# Nanobody swaps against an Immunity protein 63 domain-containing protein

The target was a bacterial Immunity protein 63 domain-containing protein, possibly just one domain of it. The binder was a 112-residue nanobody (VHH).

Target sequence: MARKIDAPIEFLPAIGRSPYDAEPHVEIRNGELFYVVVERGKEIRRDKAVDLDDLLYLIFKTITFDMACRYLIRLGTDSTDQRSIIFSKQEELLGILNEEWKLLVQVEHAEV

Starting nanobody: EVQLVESGGGLVQAGGSLRLSCVASGIPDGFLRAAWYRQPPGNERDWVATIRLISTDYADSVKGRFTVSRDNAKNTLYLQMNSLEPEDTATYYCWDQNNQIWGQGTLVTVSS

The target site comprised a strand and loop (Arg46 to Asp51), a helical stretch (Asp53 to Lys61) and a helical face running from Glu100 to Glu111. Numbering is sequential along each chain, with no antibody scheme applied.

All structures and binding effects here came from computation, and none was measured. Every swap was made in the binder, on the best design so far, called the parent. The starting nanobody had no reliably modelled pose.

## p.Leu32Ala, p.Ile54Leu and p.Ser55Thr

Predicted affinity for the variant combining p.Leu32Ala in CDR1 with p.Ile54Leu and p.Ser55Thr in CDR2 went down. Neither it nor the parent docked convincingly, so no contact or single swap could be blamed, and all three were dropped.

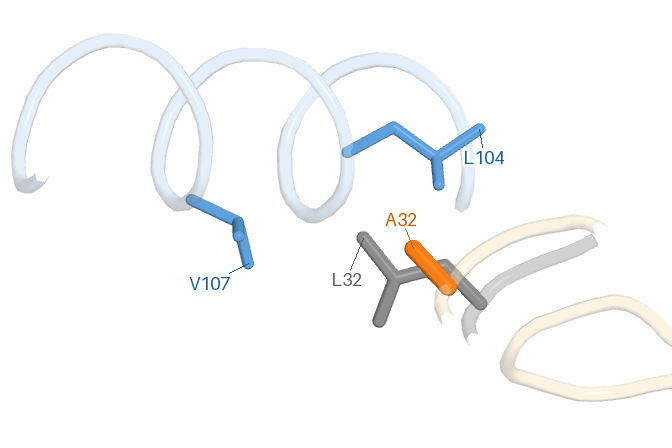
Binder p.Leu32Ala with target Leu104 and Val107; close-ups show the old side chain in gray, the new one in orange and target residues in blue. Throughout, dashed lines are the polar contacts of just the one model drawn; the text follows the consensus of the predictions, so the two can differ.

## p.Leu53Gln

If tested, p.Leu53Gln in CDR2 was expected to come out behind the parent. It replaced a hydrophobic side chain with a polar amide, but without a dependable pose the cause stayed open. Leu53 remained.

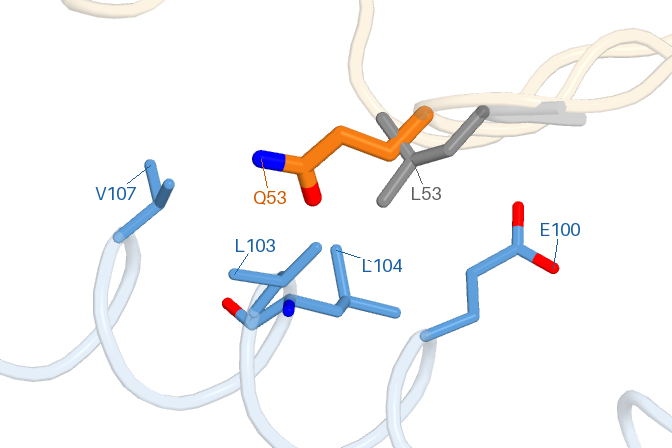
Binder p.Leu53Gln with target Glu100, Leu103, Leu104 and Val107.

## p.Leu53Ser

The p.Leu53Ser variant was predicted to lose affinity and was discarded. Its placement was also uncertain, though a second setback with a polar residue hinted that this position preferred a hydrophobic one.

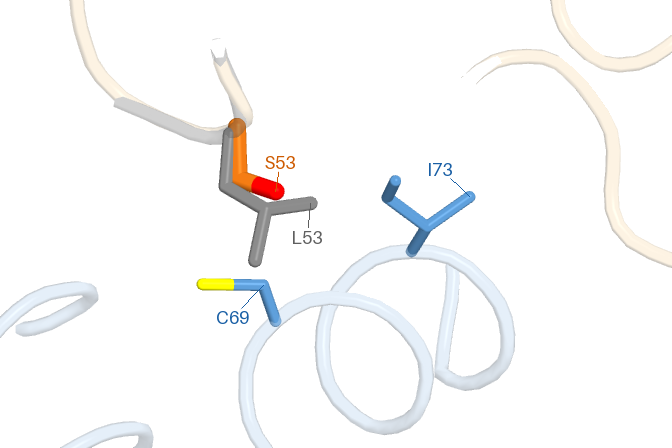
Binder p.Leu53Ser with target Cys69 and Ile73, the old binder laid onto the new pose.

## p.Leu53Ile

With p.Leu53Ile, modelled binding appeared essentially unaffected, and the parent stayed. A pose did emerge: Ile53 lay against target Glu100, Leu103 and Leu104 and made a backbone hydrogen bond to Glu100. Those two leucines offered a plausible reason why glutamine and serine had fared worse.

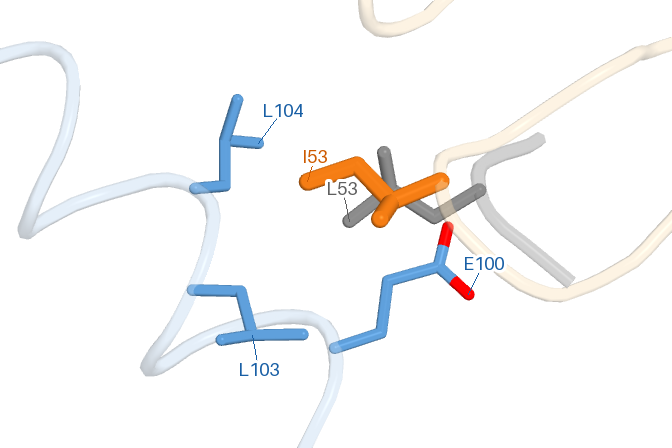
Binder p.Leu53Ile with target Glu100, Leu103 and Leu104.

## p.Gln97Ser

The p.Gln97Ser variant, in CDR3, was predicted to bind better and became the parent. The binder now had a credible pose, with Ser97 only grazing target Val50 and Asp54. Such light contact suggested that the benefit lay in removing glutamine's bulk.

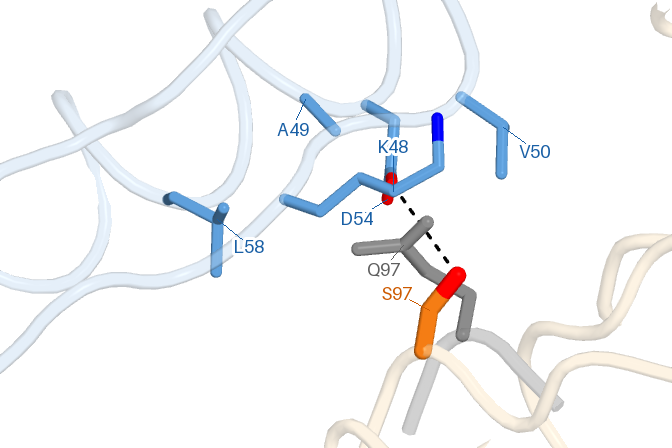
Binder p.Gln97Ser with target Lys48, Ala49, Val50, Asp54 and Leu58.

## p.Leu53Ile and p.Ser55Thr

Predicted affinity for the variant with p.Leu53Ile and p.Ser55Thr went up, and both were kept. Ile53 retained leucine's contacts with target Leu103 and Leu104 and its backbone hydrogen bond to Glu100, though it no longer packed against Glu100. Thr55 preserved serine's hydrogen bond to Glu100 and added one through the backbone, while binder Ile54 reached Leu103.

Elsewhere, binder Arg33 lost an unfavorable approach to target Lys61, Arg52 its packing with target Asp53, and Asn98 its hydrogen bond to target Glu108. Threonine's branching may have steadied CDR2, but that swap was not isolated.

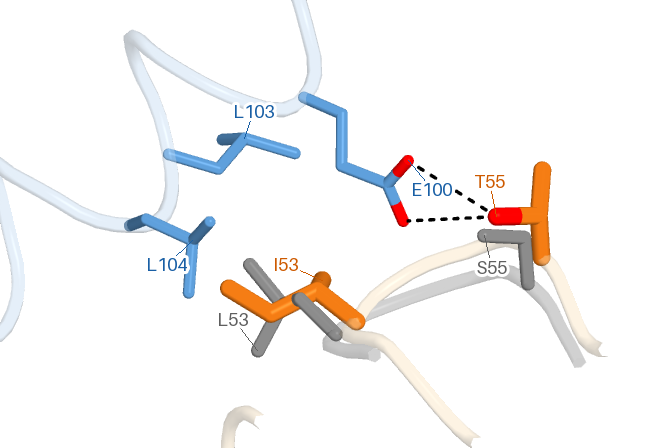
Binder p.Leu53Ile and p.Ser55Thr with target Glu100, Leu103 and Leu104.

## p.Ala35His

If tested, p.Ala35His in CDR1 was expected to fall far behind the parent, so it was dropped. Ala35 had just brushed target Val50, and with histidine the model no longer settled on a pose. The ring probably needed more room than was available.

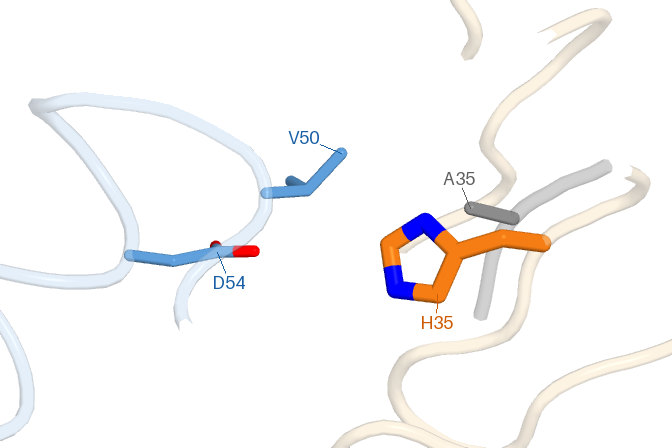
Binder p.Ala35His with target Val50 and Asp54.

## p.Gly30Ser, p.Asp57Asn and p.Asn98Arg

The variant carrying p.Gly30Ser, p.Asp57Asn and p.Asn98Arg was predicted to gain affinity, and all three went forward. In CDR1, neither Gly30 nor Ser30 contacted the target consistently, and Asp29 lost its contact with target Glu111. In CDR2, neutral Asn57 skimmed target Asp51, where Asp57 had put two negative charges close together. In CDR3, Arg98 formed a salt bridge with Glu111, whereas Asn98 had lacked a lasting partner. Both charge changes suited an acidic surface, but the credit could not be divided.

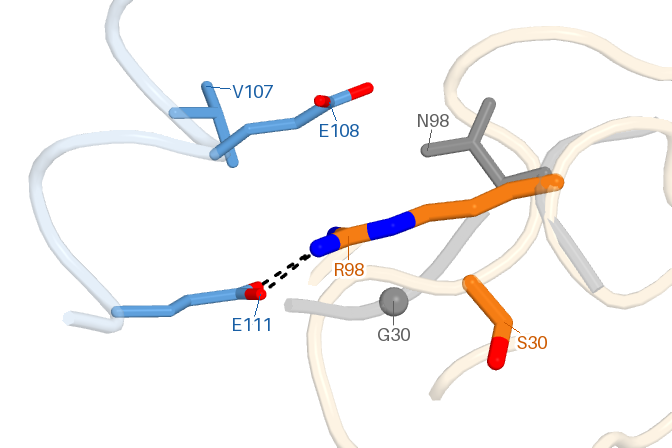
Binder p.Asn98Arg and p.Gly30Ser with target Val107, Glu108 and Glu111.

## p.Leu32Ala

With p.Leu32Ala alone, modelled binding appeared enhanced, and the swap was kept. Leu32 had rested on target Val107, while Ala32 only lightly met Leu104 and Val107. The smaller residue may have let CDR1 sit more comfortably against the helix. Its earlier setback had involved two other swaps and a different parent.

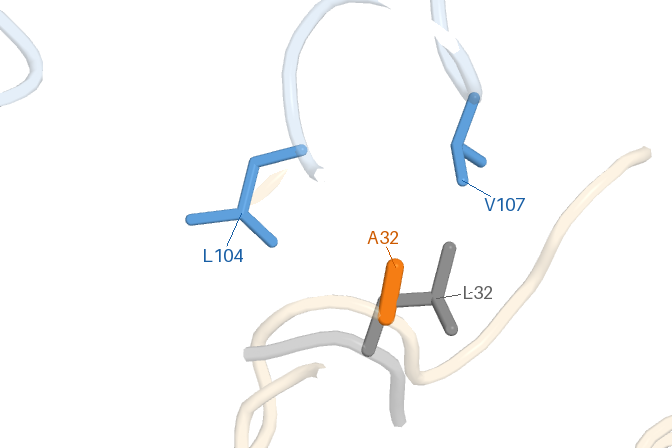
Binder p.Leu32Ala with target Leu104 and Val107.

## p.Ile54Leu

The p.Ile54Leu variant was predicted to bind about equally, and Ile54 stayed. Both isomers lay against target Glu99, Glu100 and Leu103 and made a backbone hydrogen bond to Glu100, so the position of the branch seemed unimportant.

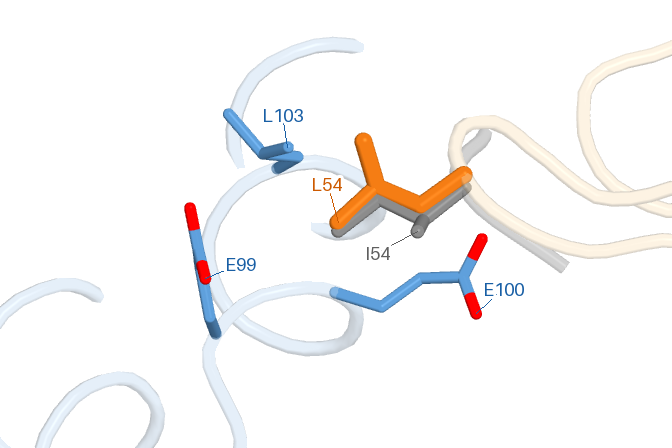
Binder p.Ile54Leu with target Glu99, Glu100 and Leu103.

## p.Arg98Ser

Predicted affinity for the p.Arg98Ser variant stayed about the same, and arginine was retained. Serine gave up the packing with target Glu108 and Glu111 and the salt bridge to Glu111, and binder Tyr37 left target Val50. The bridge apparently added little, perhaps because water competed for the charges. This cast doubt on Arg98 as the source of the earlier three-swap gain.

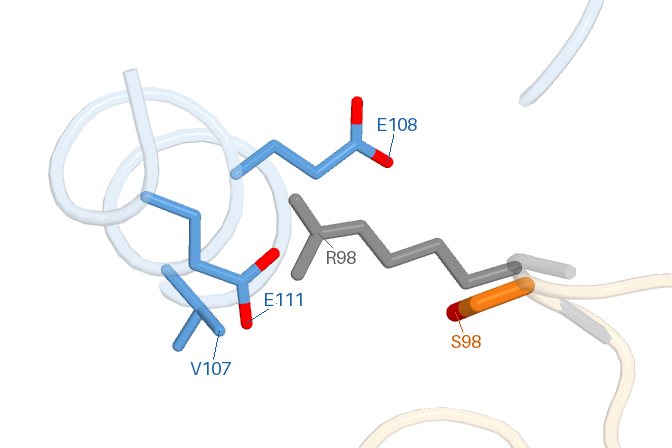
Binder p.Arg98Ser with target Val107, Glu108 and Glu111.

## p.Arg52Leu and p.Ile53Gly

If tested, the CDR2 pair p.Arg52Leu and p.Ile53Gly was expected to trail the parent by a wide margin, and neither was kept. Arg52 had formed a salt bridge with target Asp51 and lain against Glu100, while Ile53 had covered Leu103 and Leu104. The variant had no trustworthy pose. Glycine plausibly removed that hydrophobic cover and loosened the loop, although either swap could have contributed.

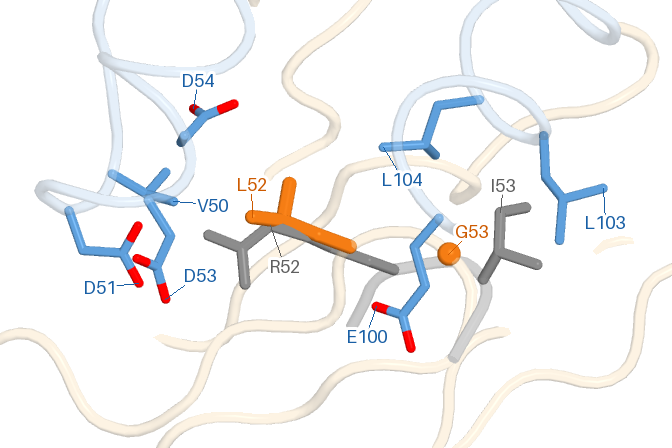
Binder p.Arg52Leu and p.Ile53Gly with target Val50, Asp51, Asp53, Asp54, Glu100, Leu103 and Leu104.

## p.Ile53Leu

The p.Ile53Leu variant was predicted to roughly keep the parent's affinity, so Ile53 remained. Leucine made the same backbone hydrogen bond to target Glu100 and covered Leu103 and Leu104, although binder Thr50 lost contact with target Val50. The tie pointed indirectly to Thr55 as the more useful half of the earlier pair.

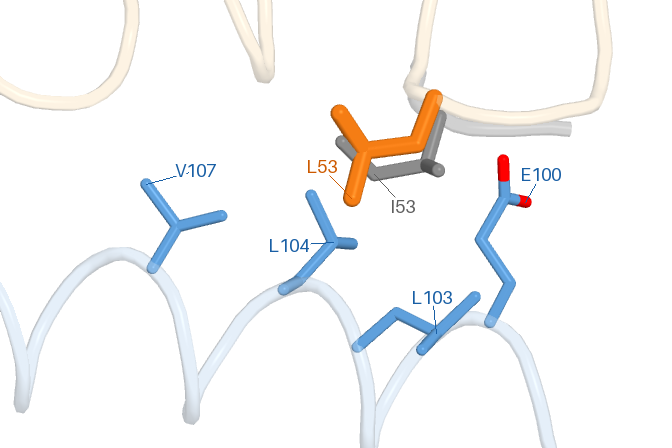
Binder p.Ile53Leu with target Glu100, Leu103, Leu104 and Val107.

## p.Arg52Ser

With p.Arg52Ser, modelled binding appeared largely unchanged, and the parent was retained. Serine still touched target Glu100 but lost the salt bridge to Asp51. Binder Arg33 traded its contact with target Tyr57 for a salt bridge to Asp53 and packing with Asp54, which may have compensated. Binder Tyr37 and Thr55 lost packing with Val50 and Glu100, respectively. Since arginine was dispensable here, Gly53 became the likelier cause of the double variant's decline, though Leu52 was never tried alone.

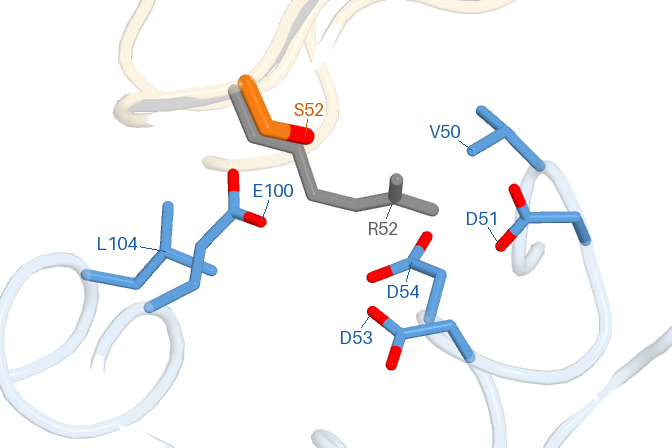
Binder p.Arg52Ser with target Val50, Asp51, Asp53, Asp54, Glu100 and Leu104.

## p.Asp29Asn

The p.Asp29Asn variant, in CDR1, was predicted to bind better and became the parent. Asp29 had leaned on target Val107, but Asn29 had no persistent contact, and binder Tyr37 lost packing with target Lys48 and Val50. The contacts did not explain the gain. Removing a negative charge near an acidic helix was one possible reason.

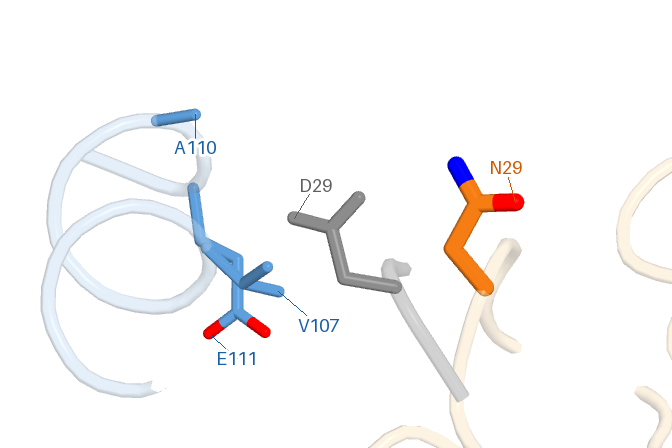
Binder p.Asp29Asn with target Val107, Ala110 and Glu111.

## p.Gln100Asp

Predicted affinity for the p.Gln100Asp variant, in CDR3, went down sharply, and it was dropped. Gln100 had lain along target Asp47 and Lys48 and hydrogen-bonded to the Lys48 backbone. Asp100 held none of these contacts, probably because it was shorter, lacked the amide donor and was repelled by Asp47.

Binder Arg98 also lost packing with target Glu108. Binder Arg33 moved away from target Lys61 and onto Asp54, and Tyr37 and Trp95 met Val50, but these gains evidently fell short.

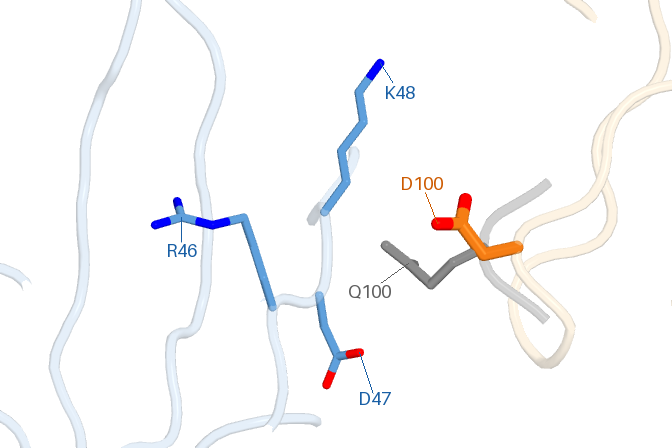
Binder p.Gln100Asp with target Arg46, Asp47 and Lys48.

## The resulting design

The best design carried p.Asp29Asn, p.Gly30Ser, p.Leu32Ala, p.Leu53Ile, p.Ser55Thr, p.Asp57Asn, p.Gln97Ser and p.Asn98Arg. It was predicted to bind far better than the start, with a confidently modelled interface.

Final nanobody: EVQLVESGGGLVQAGGSLRLSCVASGIPNSFARAAWYRQPPGNERDWVATIRIITTNYADSVKGRFTVSRDNAKNTLYLQMNSLEPEDTATYYCWDSRNQIWGQGTLVTVSS

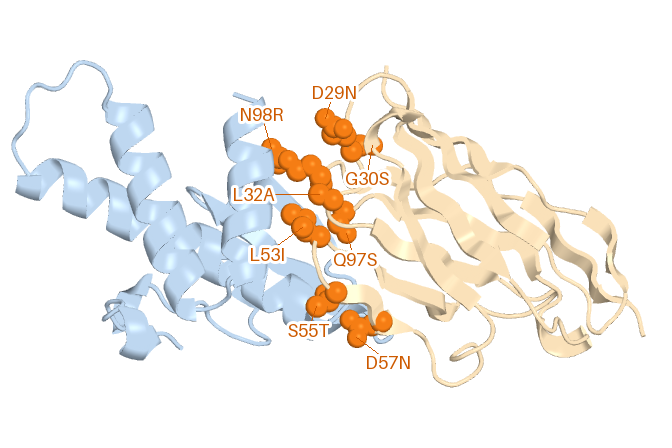
The whole final complex, with the target in pale blue, the binder in pale orange and side chains that differ from the start as orange spheres.

## What this target wanted from a binder

The predictions favored a CDR2 fitted to target Glu100, Leu103 and Leu104, with isoleucine or leucine at binder positions 53 and 54 and Thr55 hydrogen-bonding to Glu100. On the strand, they favored binder Gln100 bonded to the backbone of target Lys48. Binder Tyr37, Trp95 and Trp102 also met Lys48 but were never varied.

Binder arginines complemented the acidic surface: Arg33 paired with target Asp54, Arg52 with Asp51, Asp53 and Glu100, and Arg98 with Glu108 and Glu111. Arg52 and Arg98 could each give way to serine at little predicted cost. Arg33, left unvaried, also lay against target Tyr57 and Leu104, and both it and Arg98 sat near the like charge of target Lys61.

The models preferred small side chains at binder positions 32, 35 and 97, and neutral asparagine at 29 and possibly 57. They argued against polar residues and probably glycine at 53, histidine at 35, and aspartate at 100.